How does a binder cover an oily patch while satisfying the opposite charges around it? The site on this SiaC family regulatory phosphoprotein domain-containing protein, from the Bacteroidota/Chlorobiota group, posed that problem: its helices mixed leucines and aromatic rings with lysines and carboxylates.

Target sequence: MENLIIEGVKSTYFTPQVIFNAETGECSITGESYLEDTWDFYRPILGWLKQYAEEVKNPVTFTFDLTYYNTSSSKCFLDIVKQLKEYQDAGGSVVINWKHPEDDDDIREEAEDYKNFLNIDINIISY

Starting nanobody sequence: QVQLQESGGGLVQPGGSLRLSCAASGTIFDFIAVGWYRQAPGKERELVASILTADDENYAESVEGRFTISRDNVKNTLYLQMNSLKPEDTAMYYCRDLFSRSWGQGTQVTVSS

Computed backbone of the complex, before any changes:
């Protein structure tokens, strides 16, 4: 399957940079996510992960490296983490990294909520 | 802005029952990632029960089979039915809504003879 590469947009709305590597299983979402039609942006991301889990079945390392996002983006992040949890429960190897600025407690707490609510390990990395 | 308000705490004997409520007010939201935490004196806050999206309910091992989380999306209210209460369940109980990043002020539950 092909890589998923989406360049970030910084305009009246923001989309992150997306780099999903089908050969290594290294996946990252970096930057800012503030847009009105978040489902249309994140639907291909969820679809790629589903296909990877069904067809490639290699280890996945997923990194959230975000500095700003709206609530509808957070709902999509929850869907991504749930899908990674499903892959892990099916026997897949999953590592989730969640990066946040040291002074941003709200971003850090969101990852802690995902760990608690989904009973999944997330490496929370302050910078 | 979402505001969460817990109620239903109190003093109860071991083996008793309580029903906690968490009423949400403020901006429109769908109450799809919500939970109950508790914090006993000198201990860290711990997740007791949660609901994610549809009916994906999760419980801490220490309360499984005794506590039931539920929600009423028409009333924007989250509930925790607590049965077979033990002294170890004594804590301040907090409501959490993940997407609004809101905490309630807490309601005290005390289980003692």
């Amino acid at each position: 399957m092909e890589n998923l590469i989406i360049e970030g947009v910084k305009s009246t709305y923001f989309t992150p940079q997306v780099i999903f590597n089908a050969e290594t299983g290294e996946c990252s979402i970096t930057g800012e996510s503030y847009l009105e039609d978040t489902w249309d942006f994140y639907r291909p991301i969820l679809g790629w992960l589903k296909q990877y889990a069904e067809e490639v079945k290699n280890p996945v390392t997923f990194t959230f490296d975000l500095t700003y996002y709206n609530t509808s983006s957070s709902k999509c992040f929850l869907d991504i983490v749930k899908q990674l949890k499903e892959y892990q429960d099916a026997g897949g190897s999953v590592v989730i990294n969640w990066k946040h600025p040291e002074d941003d407690d709200d971003i850090r707490e969101e990852a802690e909520d995902y760990k608690n609510f989904l009973n999944i390990d997330i490496n929370i990395i302050s910078y | 802005q979402v505001q969460l308000q817990e109620s239903g705490g109190g003093l109860v004997q071991p083996g008793g029952s309580l029903r906690l409520s968490c009423a949400a007010s403020g901006t429109i939201f769908d109450f799809i990632a919500v939970g109950w935490y508790r914090q006993a004196p000198g201990k860290e806050r711990e997740l007791v029960a949660s609901i994610l999206t549809a009916d994906d309910e999760n419980y801490a091992e220490s309360v499984e089979g005794r506590f039931t989380i539920s929600r009423d999306n028409v009333k924007n209210t989250l509930y925790l039915q607590m049965n077979s209460l033990k002294p170890e369940d004594t804590a301040m109980y907090y409501c959490r809504d993940l997407f609004s990043r809101s905490w309630g002020q807490g309601t005290q539950v005390t289980v003692s003879s």

Nothing was measured in a laboratory; every structure and outcome was computed. Numbering is sequential along each chain, without an antibody scheme.

Initially, binder Y37, L47, S50, L52 and L98 surrounded target F117. Binder R96 and R101 met the target's acidic residues, while binder D30, I32 and F99 engaged target K75. Each design was built on and compared with the best so far, called the reference.

## Design 1: R101S

Once R101S was in the sequence, predicted affinity was lower. This CDR3 arginine had formed salt bridges with target D106 and E110. Serine, short and uncharged, hardly reached the acidic patch, which probably explained the loss.

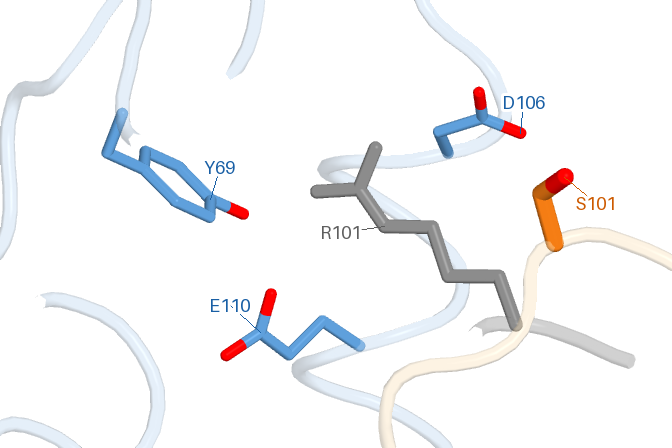
R101S near target Y69, D106 and E110, with the old side chain gray, the new one orange and target residues blue. In every panel, a dashed line is a polar contact in that particular model; some don't hold up in repeat predictions, and the text doesn't count them.

## Design 2: N58W

N58W probably made a worse binder, according to the prediction. The CDR2 asparagine had hydrogen-bonded to the backbone of target F117, whereas the bulky tryptophan found no lasting partner. Binder F99 also lost contact with target T71.

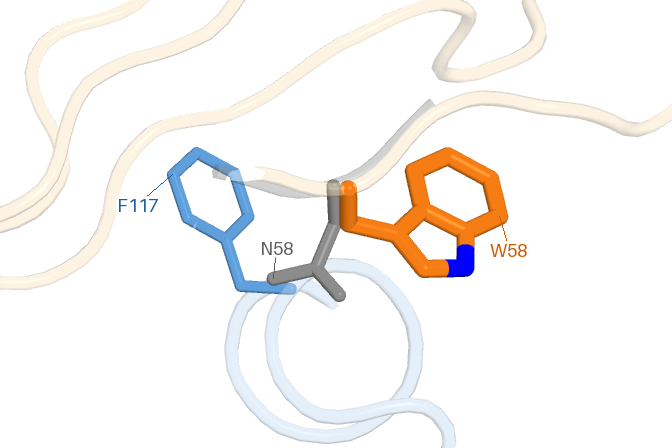
N58W beside target F117.

## Design 3: L52F

The computed effect of L52F on binding was unfavorable. In CDR2, leucine had rested against target L78, F117 and L118. Phenylalanine let go of target L78, and binder Y37 lost its hydrogen bond to target D113. Both side chains are hydrophobic, so shape was the likely difficulty.

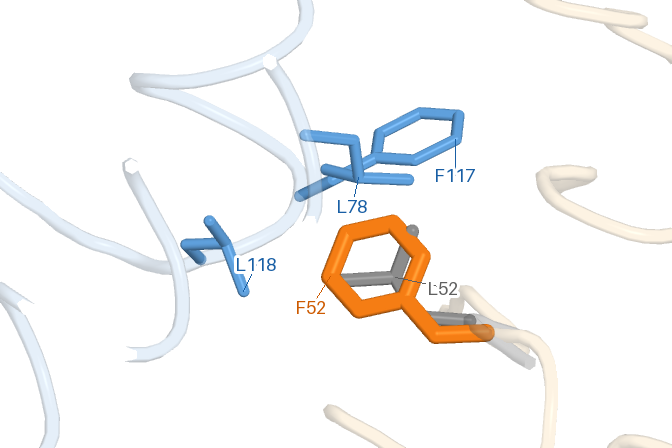
L52F among target L78, F117 and L118.

## Design 4: A33F, F99Y, R101K

Compared with the reference, the binder carrying A33F, F99Y and R101K showed a large loss of predicted affinity. The new CDR1 phenylalanine reached target L78, K82 and L118. Tyrosine hydrogen-bonded to target D79 but left T71 and S74, and lysine bridged only to target E110. Binder Y37 lost its hydrogen bonds. The added contacts apparently could not offset the disruption, though no single swap could be blamed.

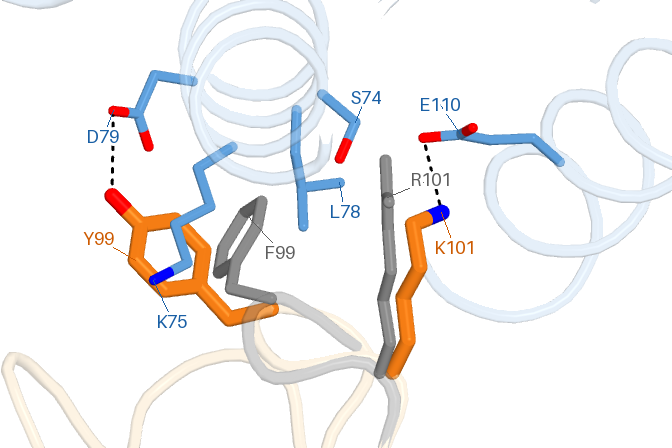
F99Y and R101K near target S74, K75, L78, D79 and E110, with the old binder superimposed on the new pose.

## Design 5: I32V, G35V, T53V

With I32V, G35V and T53V in place, expected affinity was far lower. Binder I32 had touched target K75, G35 had grazed target F117, and T53 had hydrogen-bonded to target K82, which valine's side chain cannot do. The variant could not be placed reliably, leaving the cause unresolved.

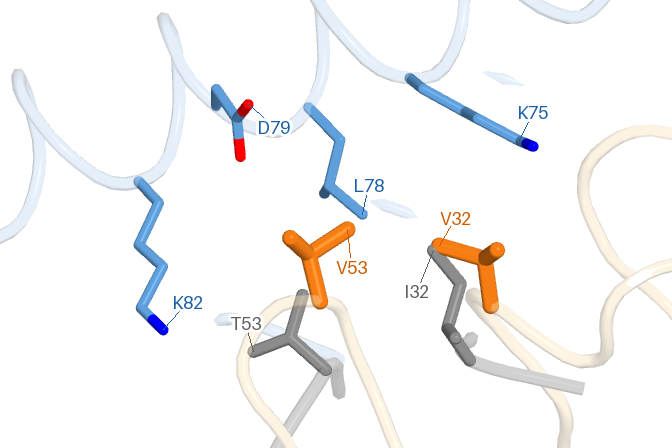
T53V and I32V with target K75, L78, D79 and K82.

## Design 6: I32E, A33V, R96K

I32E, A33V and R96K together gave what was predicted to be a worse binder. Glutamate only brushed target K75 despite their opposite charges, while valine gained contact with target F117. Lysine preserved arginine's salt bridges to target E109 and D113. Elsewhere, binder W103 gained a hydrogen bond to target E109, but Y37 lost its bond to target N116 and R101 its bridge to target D106, losses that may have outweighed the gains.

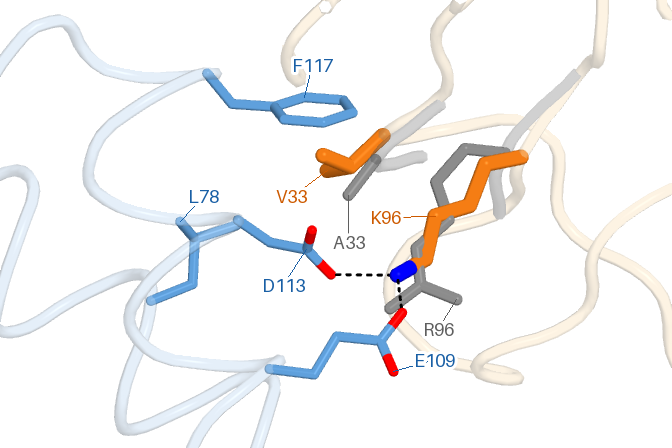
R96K and A33V near target L78, E109, D113 and F117.

## Design 7: D30Q, S50R, L52M

The modelled effect of D30Q, S50R and L52M was strongly unfavorable. Glutamine removed the charge that had paired with target K75, and the other swaps altered CDR2 residues lying against target F117. Arginine may have been too large for serine's place, but no dependable complex emerged to confirm this.

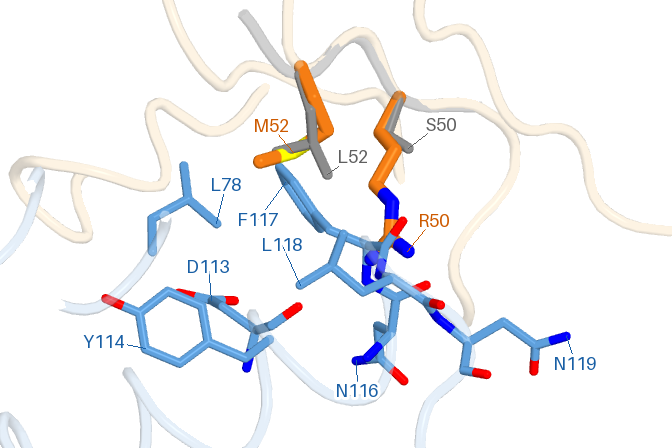
L52M and S50R overlaid on the earlier pose, near target L78, F117 and L118.

## Design 8: F99H

Relative to the reference, F99H lost predicted affinity. The CDR3 phenylalanine had lain along target T71, S74, K75 and L78; histidine no longer reached target T71. A smaller, more polar ring presumably covered this stretch of helix less well.

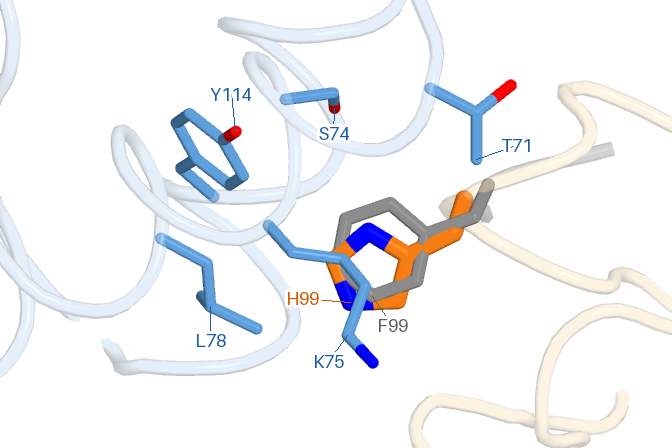
F99H beside target T71, S74, K75, L78 and Y114.

## Design 9: V34A, T53P, D56E

Once V34A, T53P and D56E were introduced, predicted affinity was higher, and this design became the reference. In CDR2, proline traded threonine's hydrogen bond to target K82 for packing against target L78. Glutamate, longer than aspartate, reached target K82 to form a salt bridge. Binder position 34 remained marginal to the interface, while S50 gained a hydrogen bond to the backbone of target F117. The credit belonged to the combination.

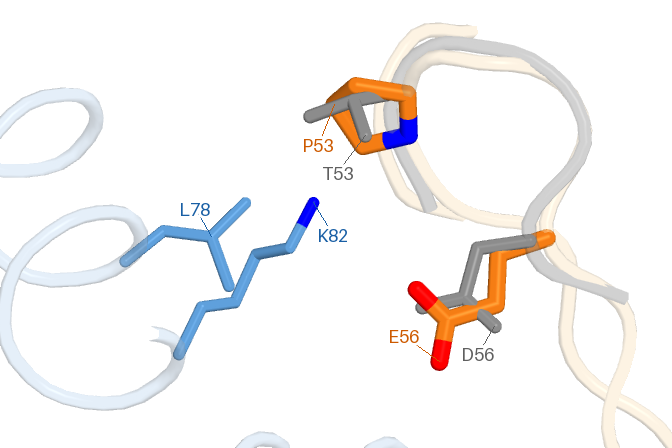
T53P and D56E beside target L78 and K82.

## Design 10: R96E

R96E was predicted to make a far worse binder. The CDR3 arginine had bridged to target E109 and D113; glutamate instead put a negative charge beside target D113, which also lost its hydrogen bond from binder Y37. Attraction had probably become repulsion.

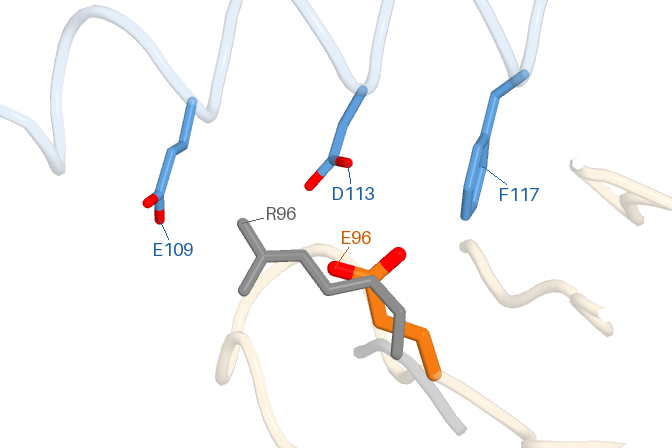
R96E near target E109, D113 and F117.

## Design 11: A33I, G35L, P53Y

The computed effect of A33I, G35L and P53Y was strongly unfavorable. The small CDR1 residues had skirted target F117, and proline had rested on target L78. Every swap added bulk, suggesting crowding, but the modelled complex was too uncertain to show it.

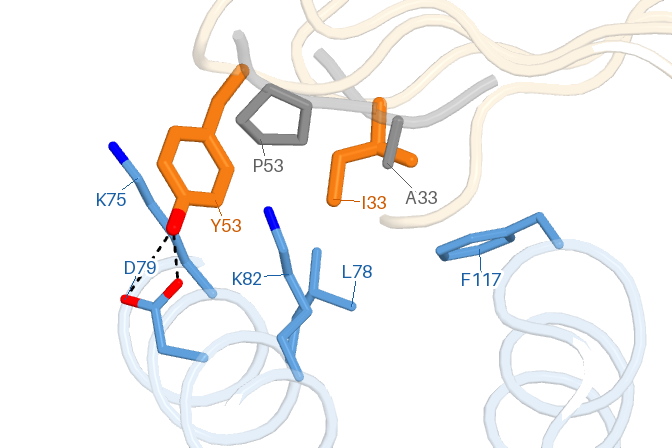
P53Y and A33I with target K75, L78, D79, K82 and F117.

## Design 12: A34Y

Against the reference, A34Y showed a large drop in predicted affinity. Alanine had scarcely met target F117, and the variant had no trustworthy placement, so contacts offered no explanation. Tyrosine may have disturbed the nanobody's own packing.

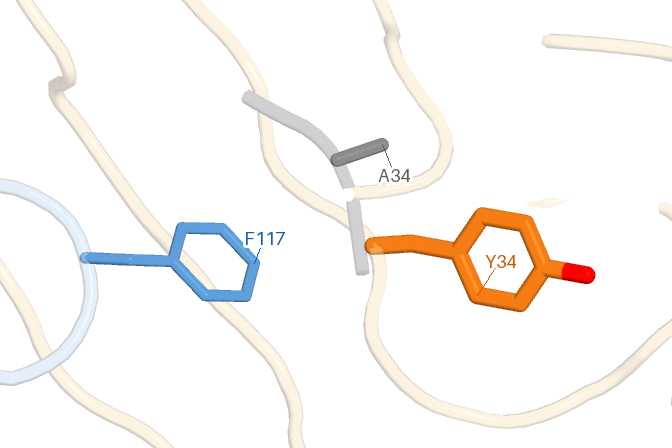
A34Y with target F117.

## Design 13: A34S, E57T, L98I

With A34S, E57T and L98I installed, expected affinity was essentially unchanged, and the reference stood. Binder positions 34 and 57 made little or no target contact before or after. Isoleucine kept leucine's packing against target D113, Y114 and F117, though not E110. Binder S50 and N58 lost their hydrogen bonds to the backbone of target F117, without evident net cost.

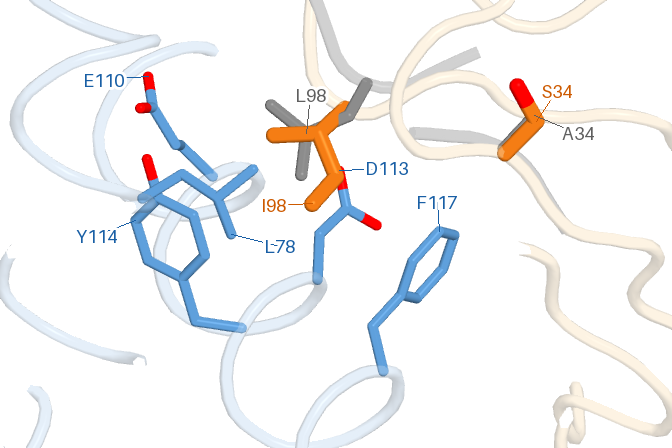
L98I and A34S near target L78, E110, D113, Y114 and F117.

## Design 14: R96K, F99H, R101L

R96K, F99H and R101L probably made a much worse binder, by prediction. These CDR3 swaps altered both arginines facing the target's acidic patch and the ring lying along target K75. No credible binding arrangement resulted. Histidine had already fared poorly alone, and losing a positive charge may have compounded that.

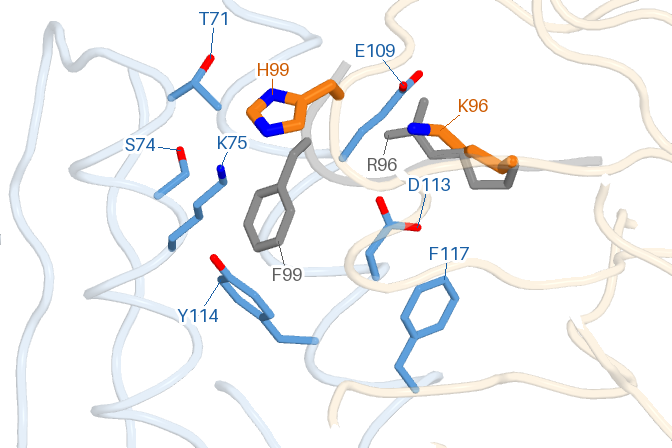
F99H and R96K overlaid on the earlier pose, near target T71, S74, K75, E109 and D113.

## Design 15: E56Q

The predicted effect of E56Q on binding was negligible, so glutamate stayed. Glutamine gave up the salt bridge and only grazed target K82. That bridge therefore seemed unlikely to explain design 9's gain by itself; charge pairs often contribute little when water competes for them.

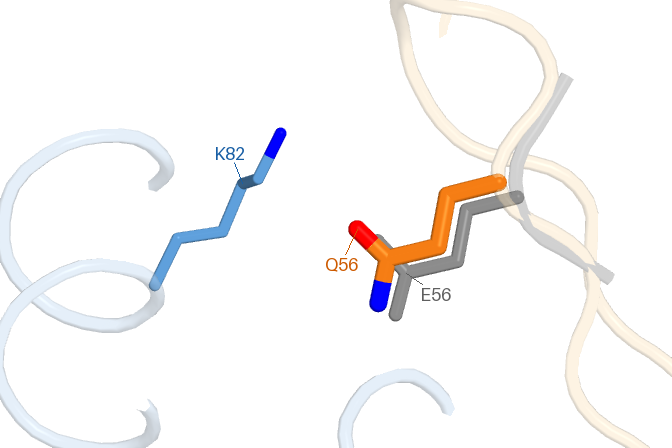
E56Q beside target K82.

## Design 16: G35L

Compared with the reference, G35L lost modelled affinity. Glycine had left space near target F117, and leucine filled it, touching target D113 and F117. However, binder Y37 lost its packing against target F117, S50 its bond to that residue's backbone, and L52 its contact with target L118. The newcomer apparently displaced more useful interactions.

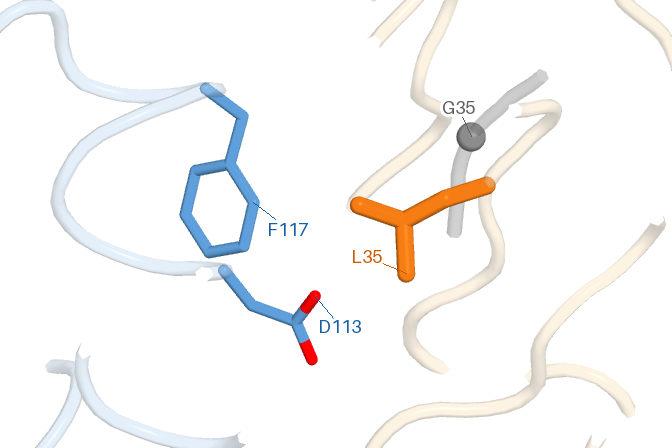
G35L beside target D113 and F117.

## Design 17: G35E, L98S, F99R

Once G35E, L98S and F99R were present, predicted affinity was far lower. Leucine had covered target E110, D113, Y114 and F117, phenylalanine had lain along target K75 and L78, and glycine had sat near target F117. Polar and charged replacements plausibly spoiled this packing, although no reliable structure was obtained.

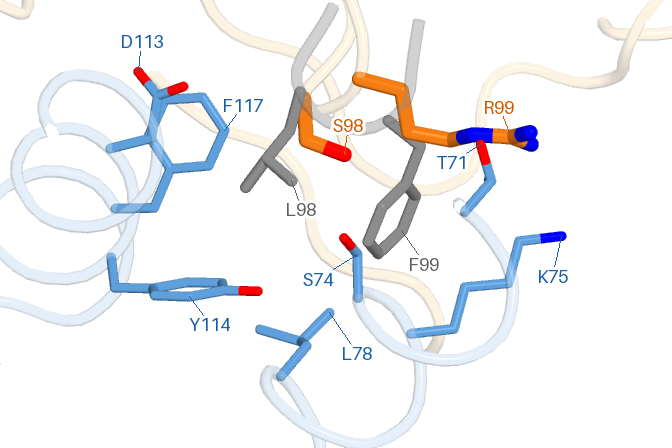
F99R and L98S overlaid on the earlier pose, near target K75, L78, Y114 and F117.

## Design 18: L98V

L98V was predicted to make a better binder and became the reference. The shorter CDR3 side chain released target E110 but retained target D113, Y114 and F117. Binder L52 regained target L78, and binder N58 added hydrogen bonds to target N119 and the backbone of target N116. In exchange, binder S50 lost its bond to target F117, P53 its packing against target L78, and R101 its bridge to target D106. Valine may have let the surfaces settle into a better overall fit.

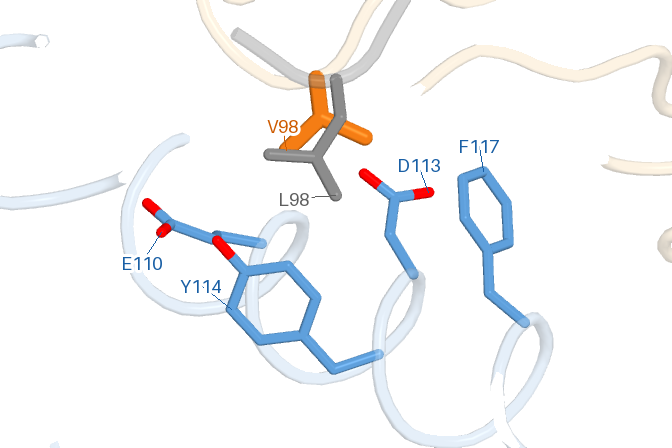
L98V near target E110, D113, Y114 and F117.

## What the predictions favored

Design 18 was the overall best. It carried V34A, T53P, D56E and L98V, had a confidently modelled interface, and was predicted to bind far better than the start.

Final sequence: QVQLQESGGGLVQPGGSLRLSCAASGTIFDFIAAGWYRQAPGKERELVASILPADEENYAESVEGRFTISRDNVKNTLYLQMNSLKPEDTAMYYCRDVFSRSWGQGTQVTVSS

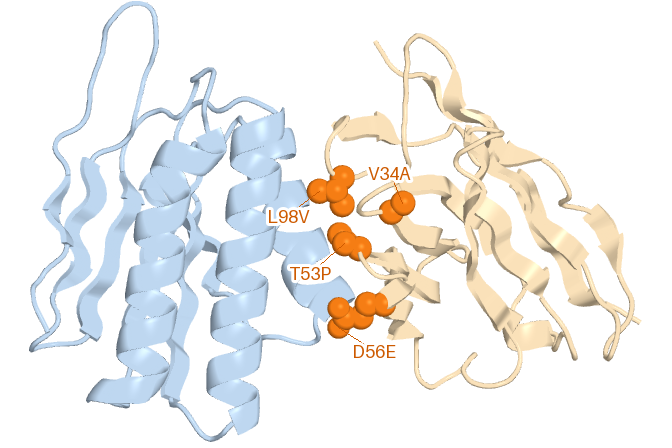
The final complex, with the target pale blue, the binder pale orange and side chains differing from the start as orange spheres.

The predictions favored a closely fitted collar around target F117, formed by binder Y37, L47, S50, L52 and V98. Moderate aliphatic side chains suited it: leucine over phenylalanine at binder position 52, and valine over leucine at 98. Around that collar, they favored binder asparagine at 58 for backbone hydrogen bonds, phenylalanine at 99 along the target helix, and arginines at 96 and 101 facing the acidic patch. Binder alanine at 34 and proline at 53 were supported only in combination, while 56 accepted glutamate or glutamine.

They disfavored bulk at binder positions 34, 35 and 58, a negative charge at 96, histidine at 99 and a short, neutral side chain at 101. Extra contacts were a poor bargain when they came with the loss of existing ones around target D113 and F117.